Mutating a minibinder against a bacterial histidine kinase sensor protein

The target is a bacterial signal transduction histidine kinase osmosensitive K+ channel sensor N-terminal domain-containing protein.

Target sequence: MREFSDVLARKREGSLKIYLGYAAGVGKTCAMLQEAHNLLRQGFDVVAAYVEPHERPDTLALLEGIETLPPLRVSQGGAAFPEMDAEALIRRAPQIALVDELAHTNAPGSQREKRYQDVLEILSHGINVIGTLNVQHLESVAERVQEATGVAVRERLPDAFLARADQVVTVDVSKEDLRERLRQGKIYKPEQAERALRNFFSYENLSFLRELCLREASGDQMRKIEAQALLSPEAEGHAAEAVMVAISSNPTDAETLIRKAMRLASQMGSRCYVVYVQRQRESPERINAAVQRGLQNNLQLAVRLGAEVVELEGEDVAETLVNFASARNVRHAFFGKSRLTPLRERLRGSFILNFLYDAVGVDVHIVNLTPREV

Starting binder sequence: GMTLQELLDEGLYLVRRMDDGKATPEERERFLEVFMETSDKLAETPEKDLTEEQKISPWVILNAFIEHFL

The two are predicted to dock like this:
Amino acid sequence: MREFSDVLARKREGSLKIYLGYAAGVGKTCAMLQEAHNLLRQGFDVVAAYVEPHERPDTLALLEGIETLPPLRVSQGGAAFPEMDAEALIRRAPQIALVDELAHTNAPGSQREKRYQDVLEILSHGINVIGTLNVQHLESVAERVQEATGVAVRERLPDAFLARADQVVTVDVSKEDLRERLRQGKIYKPEQAERALRNFFSYENLSFLRELCLREASGDQMRKIEAQALLSPEAEGHAAEAVMVAISSNPTDAETLIRKAMRLASQMGSRCYVVYVQRQRESPERINAAVQRGLQNNLQLAVRLGAEVVELEGEDVAETLVNFASARNVRHAFFGKSRLTPLRERLRGSFILNFLYDAVGVDVHIVNLTPREV
Amino acid sequence: GMTLQELLDEGLYLVRRMDDGKATPEERERFLEVFMETSDKLAETPEKDLTEEQKISPWVILNAFIEHFL
Repeated sequence: MREFSDVLARKREGSLKIYLGYAAGVGKTCAMLQEAHNLLRQGFDVVAAYVEPHERPDTLALLEGIETLPPLRVSQGGAAFPEMDAEALIRRAPQIALVDELAHTNAPGSQREKRYQDVLEILSHGINVIGTLNVQHLESVAERVQEATGVAVRERLPDAFLARADQVVTVDVSKEDLRERLRQGKIYKPEQAERALRNFFSYENLSFLRELCLREASGDQMRKIEAQALLSPEAEGHAAEAVMVAISSNPTDAETLIRKAMRLASQMGSRCYVVYVQRQRESPERINAAVQRGLQNNLQLAVRLGAEVVELEGEDVAETLVNFASARNVRHAFFGKSRLTPLRERLRGSFILNFLYDAVGVDVHIVNLTPREV
Repeated sequence: GMTLQELLDEGLYLVRRMDDGKATPEERERFLEVFMETSDKLAETPEKDLTEEQKISPWVILNAFIEHFL
């Protein structure tokens, strides 16, 4: 028998997915629009609430076939500025709304100061949102940047908003897109500019990752993710790409994680691996019975849901996962985090960051397993 | 040759000029030169030899290049 409280809680907020990057948004927006097309093919009602193509041909092409809401025109100082029409989106009531550039500050006279505030309202009406964010606009990052460089980062988004996301996906810029943009920009010595970008992306991954790790120790329970370097070898073939889900020896309930991964694998027509890495220190003889039973329950759940369970041994969890991902042509890797156990989350976050650091050509999905308040 | 710090300082100055919409065409061309030279200097510099500011400034310069030129 269903409890009365379950019936009363039927209305629930929409889910939030964020494509996150550390460069200006062409890769993030394209990834979001590619997912939108996949959702449309599956029969979902998807609307582009606000997408800024910046006159880029690849973005404009990806917008074809996606219903787009007209922007709201907000007057300021004799000029009209386009803003997302959140009220029109709510009246349209799609299943999924696409919202570019989440950190945007709306023109004065707008109903809400920030686009993410419009998104909170949209989510409260049960509409799911997929959005994009450049990591430089997170309040904690923006503060550090301004302090270190004197360069103002005026558009900012609270770290708590990112922490609310149900899913975060890192995105890099494709080599083909970069070459075309360099050509269109008429950059003097384009080969030198391309080398410069490769050098900067490689350096940024190392430095910025360390800064994010230190900031995570200050109590930010949501994972911080750095997009992979521009030079990542991206498979050009369309053979047998796979999805992987990593679980630990002391897992939380991984059902949500496994179901999200299985859904993506089904959309891709690909295999889904649920992978557990056992350290020698964590052999069954050295962990208590409750932890061992929890692990086995999650592995049995994975089997019941149709995933292929893989048990590996290795003292370096990240290295073991990277090697597996490479051997099986894994394109998407799923990791869970919970803010209810900060110490365990920090330890889990450490190998996730090491995986991000070493993995090549893998989109990393970090799923918040903490129950949403109310 | 300019030192890494001199390149970063000029690059950050030019970023502010471009972000404020005040950069001349000559300043935009100079930024491209600084961007390329900074990347080469960073590739030559072990991370252990970098100050904390020198670990953050390149990222700001990279984002400005992408935003204003790509």

All structures and binding outcomes here are computed predictions, not laboratory measurements.

Round 1. Is mutating threonine 38 to isoleucine, in the binder's second helix, likely to make it stickier toward the target?

Result: No, predicted binding is about the same. Both side chains rest against target Phe200, and trading a hydroxyl for more hydrocarbon brings no new partner. The starting design stays.

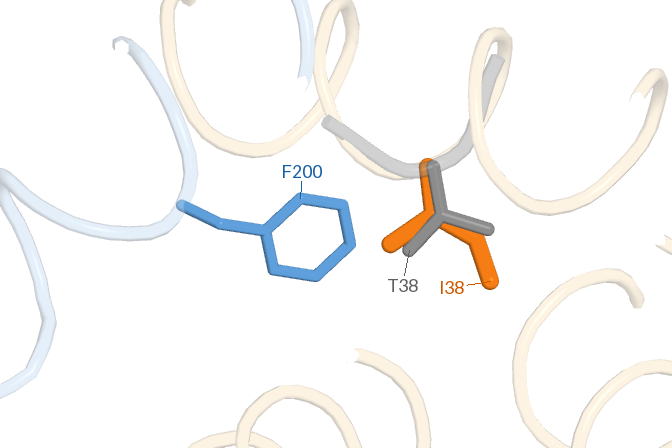
Threonine 38 to isoleucine beside target Phe200, with the old side chain gray, the new one orange and the target blue. Here and below, any dashes link polar atoms that lie close in one sampled model; the text follows the consensus of the predictions, so the two can differ.

Round 2. Is binding diminished in the variant with leucine 32 to glutamate in helix 2 and isoleucine 61 to valine in helix 3?

Result: No, it is predicted to be essentially undiminished. Binder Glu32 meets target Ile187 more fully than leucine did, while the shorter Val61 loses a marginal contact with target Phe200. The pair brings no net gain and is not kept.

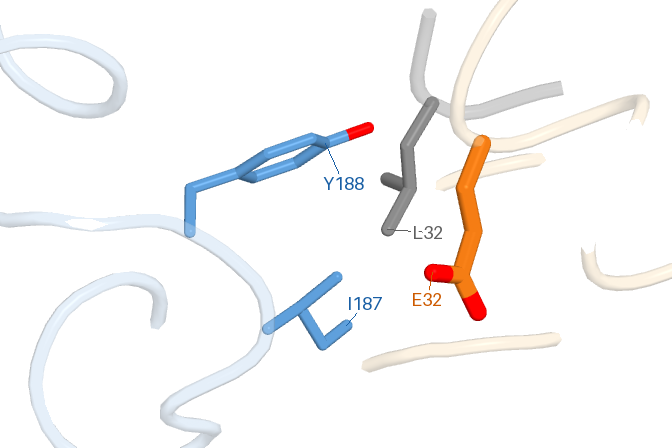
Leucine 32 to glutamate, with target Ile187 and Tyr188.

Round 3. Is binding gained or reduced with isoleucine 61 to phenylalanine?

Result: Neither; modelled binding hardly moves. The ring only grazes target Phe200, as isoleucine did, suggesting that this position is poorly placed to use extra bulk. The starting design remains the best so far.

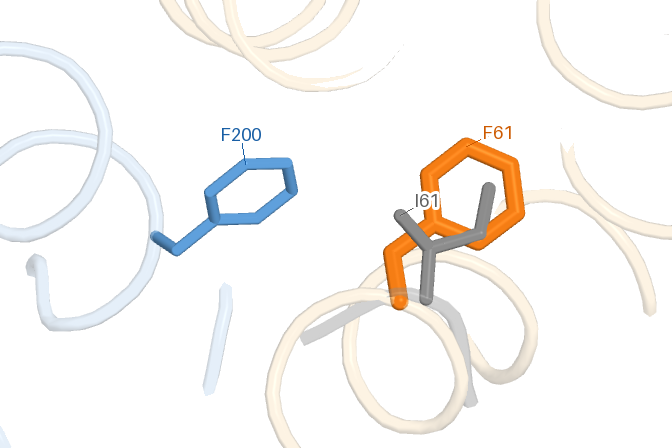
Isoleucine 61 to phenylalanine, with target Phe200.

Round 4. In which direction does methionine 36 to aspartate, in helix 2, shift affinity?

Result: Neither direction; affinity is likely unchanged. Methionine lies against target Gln192 and Ala193, whereas aspartate hydrogen-bonds to Gln192 and forms a salt bridge with target Arg195. These bonds may only repay the lost packing and the cost of stripping water from a charge. Methionine stays.

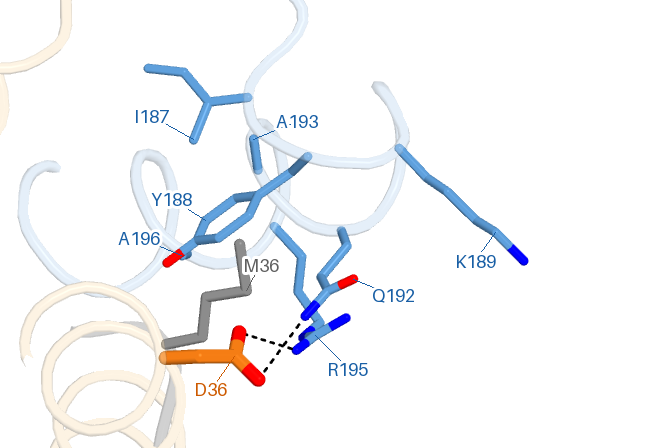
Methionine 36 to aspartate, with target residues including Gln192, Ala193 and Arg195.

Round 5. Do aspartate 40 to tryptophan in helix 2 and tryptophan 59 to arginine in helix 3 improve complementarity at the interface?

Result: No, predicted binding becomes far worse. Binder Trp59 nestles among target Tyr22, Val135, Gln136, Val141 and Val145 and hydrogen-bonds to the Tyr22 backbone. Arginine abandons this largely nonpolar pocket for target Glu204 and Phe208. Binder position 40 meanwhile loses its salt bridge to target Arg195. The emptied pocket is a plausible cause, but the mutations are not tested separately. Both are dropped.

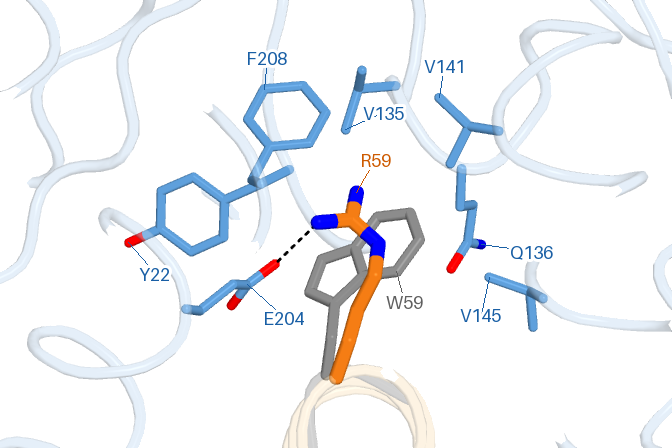
Tryptophan 59 to arginine, with target Tyr22, Val135, Gln136, Val141, Val145, Glu204 and Phe208.

Round 6. Is combining leucine 12 to alanine in helix 1 with glutamate 47 to phenylalanine, in the loop after helix 2, harmful or helpful to the complex?

Result: Helpful, according to the prediction. Binder Glu47 only brushes target Ser207, but Phe47 lies against target Glu204, Asn205 and Phe208. Binder Ala12 gives up most of leucine's contact with target Thr149 and Val151, and elsewhere binder Leu32 and Phe35 pick up target Tyr188. The new loop packing may explain the gain, though neither mutation is isolated. Both enter the best design so far.

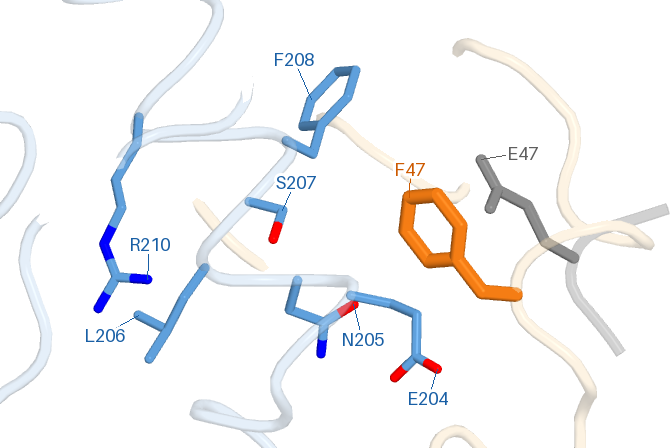
Glutamate 47 to phenylalanine, with target residues including Glu204, Asn205, Ser207 and Phe208.

Round 7. Is phenylalanine 65 to threonine, in helix 3, likely to make the binder stickier?

Result: No, likely less sticky. The ring covers target Leu182, Ile187 and Tyr188, while threonine scarcely reaches Ile187. A small polar side chain seems a poor match for this hydrophobic patch, and phenylalanine stays.

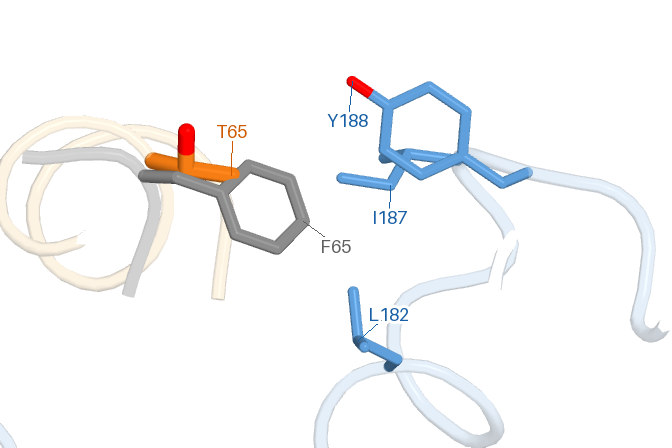
Phenylalanine 65 to threonine, with target Leu182, Ile187 and Tyr188.

Round 8. Is binding diminished with asparagine 63 to serine in helix 3 and leucine 70 to phenylalanine at the binder's C-terminus?

Result: Yes, predicted binding is greatly diminished. Binder Asn63 hydrogen-bonds to target Gln136 and the backbone of Tyr22 and Ala24, and the shorter serine loses these bonds. Binder Phe70 adds contact with target Leu178 and Ile187, but its backbone no longer bonds to target Arg181. Lost hydrogen bonds may outweigh the added packing, although the blame cannot be divided between the mutations. Neither is kept.

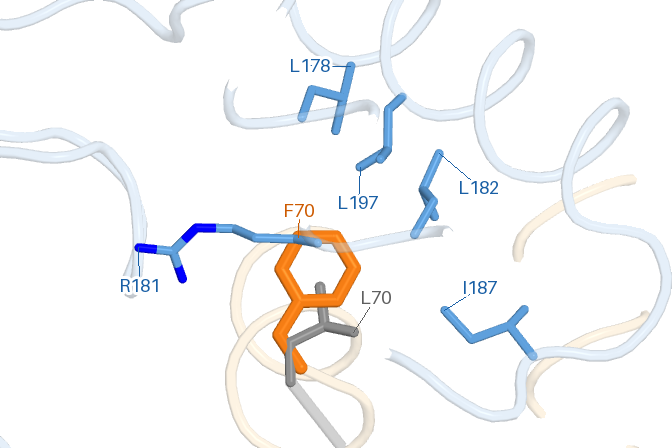
Leucine 70 to phenylalanine, with target Leu178, Arg181, Leu182, Ile187 and Leu197.

Round 9. Is binding gained or reduced with phenylalanine 47 to methionine in the loop and glutamate 53 to aspartate in helix 3?

Result: Neither; computed binding is about level. Binder Met47 keeps target Glu204 and Asn205 but loses Phe208, while binder Asp53 adds a salt bridge to target Arg144. A loss and a gain may be cancelling. The pair is set aside.

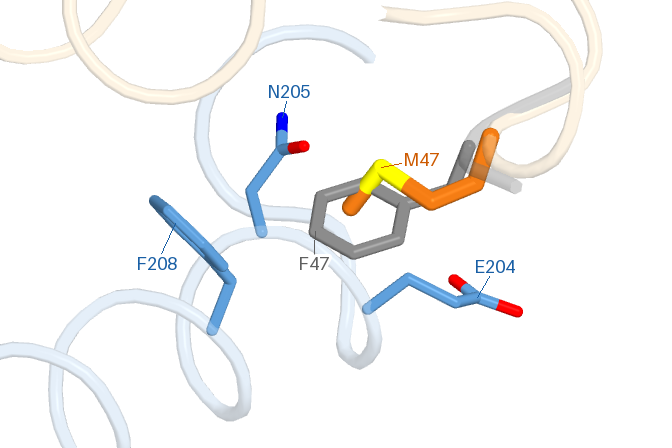
Phenylalanine 47 to methionine, with target Glu204, Asn205 and Phe208.

Round 10. Which way does phenylalanine 47 to arginine shift affinity?

Result: Neither way; affinity is likely unchanged. Arginine gives up target Asn205 and Phe208 but hydrogen-bonds to the target's Glu204 backbone and Tyr357. Polar contacts can apparently substitute for the ring's packing here. Phenylalanine is retained.

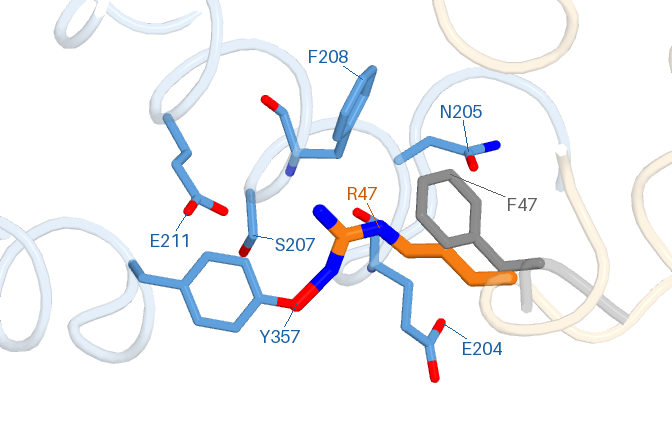
Phenylalanine 47 to arginine, with target residues including Glu204, Asn205, Phe208 and Tyr357.

Round 11. Does aspartate 20 to glutamate, in helix 1, improve complementarity with the target?

Result: No, expected binding is much the same. Either acid forms a salt bridge with target Arg154, whose flexible side chain probably accommodates both lengths. Aspartate stays.

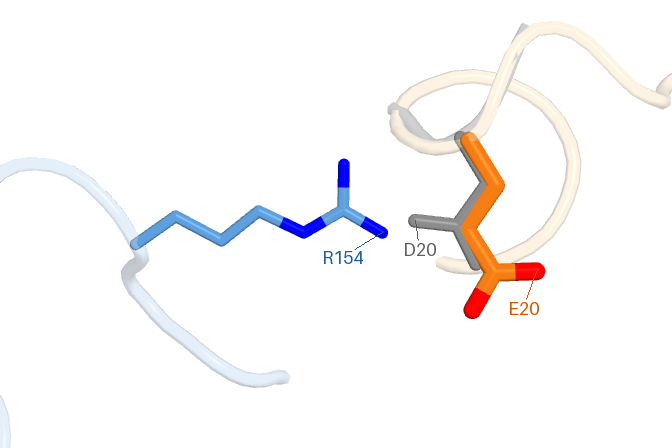
Aspartate 20 to glutamate, with target Arg154.

Round 12. Is alanine 12 to glycine harmful or helpful to the complex?

Result: Neither; it is modelled as roughly neutral. Alanine only skims target Thr149 and Val151, and glycine still skims Val151, so there seems little to lose. Alanine remains.

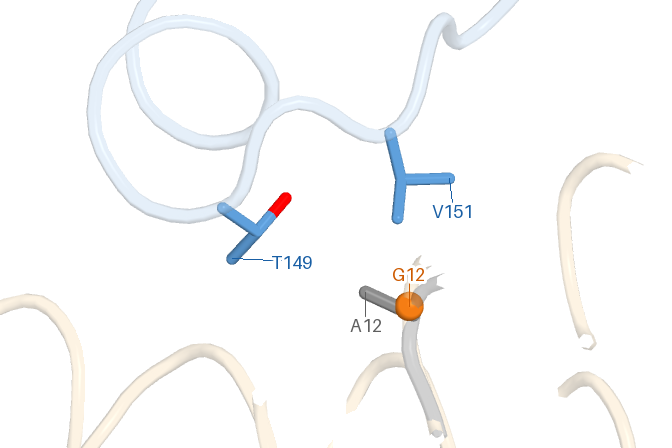
Alanine 12 to glycine, with target Thr149 and Val151.

Round 13. Is glutamate 53 to aspartate, on its own, likely to make the binder stickier?

Result: Yes, likely stickier. The shorter acid keeps contact with target Ala148 and takes over the salt bridge to target Arg144 from binder Glu52, perhaps with better geometry. Binder Arg16 also regains a hydrogen bond to the backbone of target Thr149. This suggests that methionine offset the benefit in round 9. Asp53 joins the best design so far.

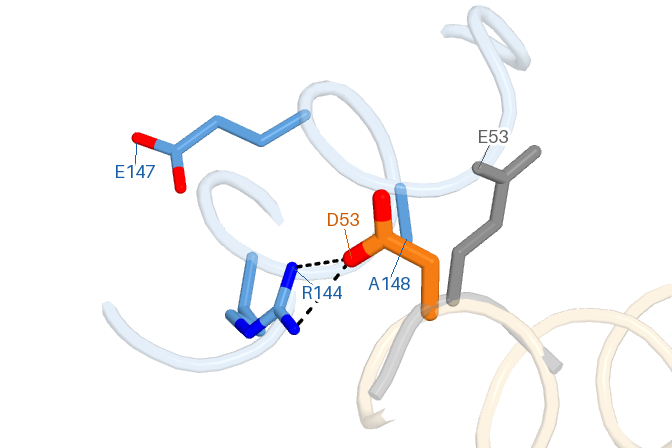
Glutamate 53 to aspartate, with target Arg144, Glu147 and Ala148.

Round 14. Is binding diminished by proline 58 to valine, in helix 3?

Result: No, it is predicted to be enhanced. Both residues sit against target Phe200, which binder Thr38 now also meets, while some contacts with target Ala196 and Phe208 disappear. The contacts alone do not explain the gain. Valine may steady the helix by supplying the backbone hydrogen bond that proline cannot donate. It is carried forward.

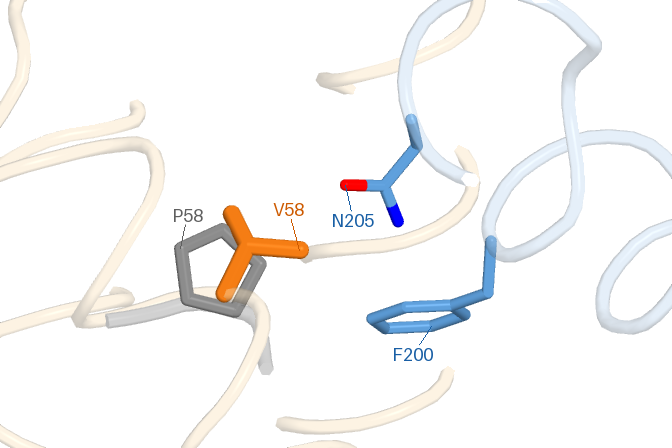
Proline 58 to valine, with target Phe200 and Asn205.

Round 15. Is binding gained or reduced with threonine 38 to isoleucine, now that binder Val58 is in place?

Result: Neither; predicted binding is about unchanged, as in round 1. Either residue leans on target Phe200, and added contacts from binder Leu42 and Val60 bring no evident benefit. Threonine stays.

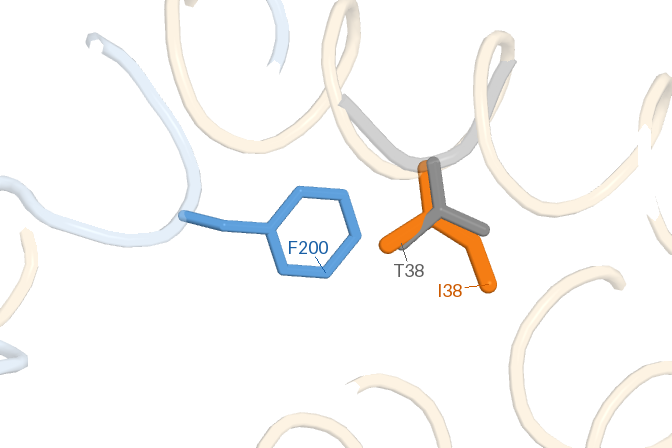
Threonine 38 to isoleucine, with target Phe200.

Round 16. In which direction do aspartate 53 to phenylalanine and isoleucine 66 to valine, both in helix 3, shift affinity?

Result: Downward; affinity likely drops. Binder Phe53 touches target Glu147 and Ala148 but cannot form the salt bridge to Arg144, which returns to binder Glu52. The smaller Val66 loses isoleucine's contact with target Leu178. Either loss could contribute, and neither mutation is kept.

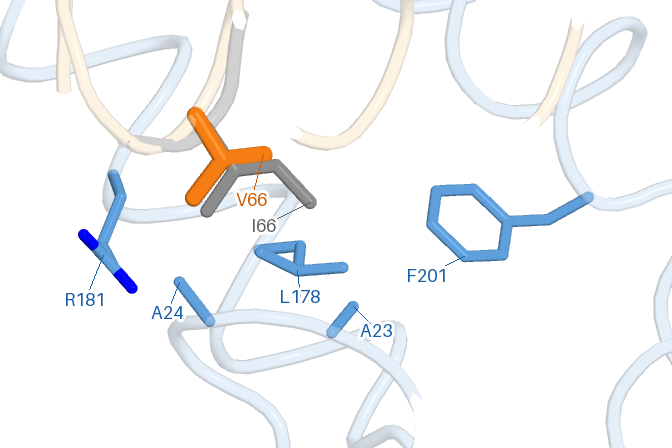
Isoleucine 66 to valine, with target Ala23, Ala24, Leu178, Arg181 and Phe201.

The best design overall comes from round 14 and is predicted to bind far better than the start, with a confidently modelled interface. It carries leucine 12 to alanine, glutamate 47 to phenylalanine, glutamate 53 to aspartate and proline 58 to valine.

Final binder sequence: GMTLQELLDEGAYLVRRMDDGKATPEERERFLEVFMETSDKLAETPFKDLTEDQKISVWVILNAFIEHFL

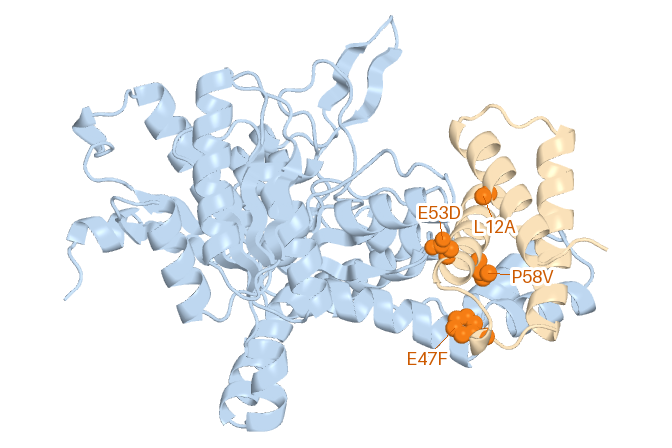
The whole final complex, with the target pale blue, the binder pale orange and side chains that differ from the start as orange spheres.

What does this target want from a binder? The predictions favor an interface built around helix 3, with Trp59 in the pocket by target Tyr22 and Val145, and a large hydrophobic residue such as Phe65 over target Leu182, Ile187 and Tyr188. They prefer aspartate to glutamate at binder position 53, facing target Arg144, and valine to proline at 58, against target Phe200. Evidence from paired mutations also supports keeping the binder's hydrogen-bonding Asn63, acidic Asp40 and aliphatic Ile66 and Leu70, and combining a small residue at 12 with Phe47, where arginine does about as well.

Binder positions 20, 32, 36, 38 and 61 tolerate the substitutions tried without predicted benefit. The predictions disfavor a small polar residue at 65, as well as variants that put a charge in place of Trp59 or give up well-placed hydrogen bonds and salt bridges while adding aromatic bulk.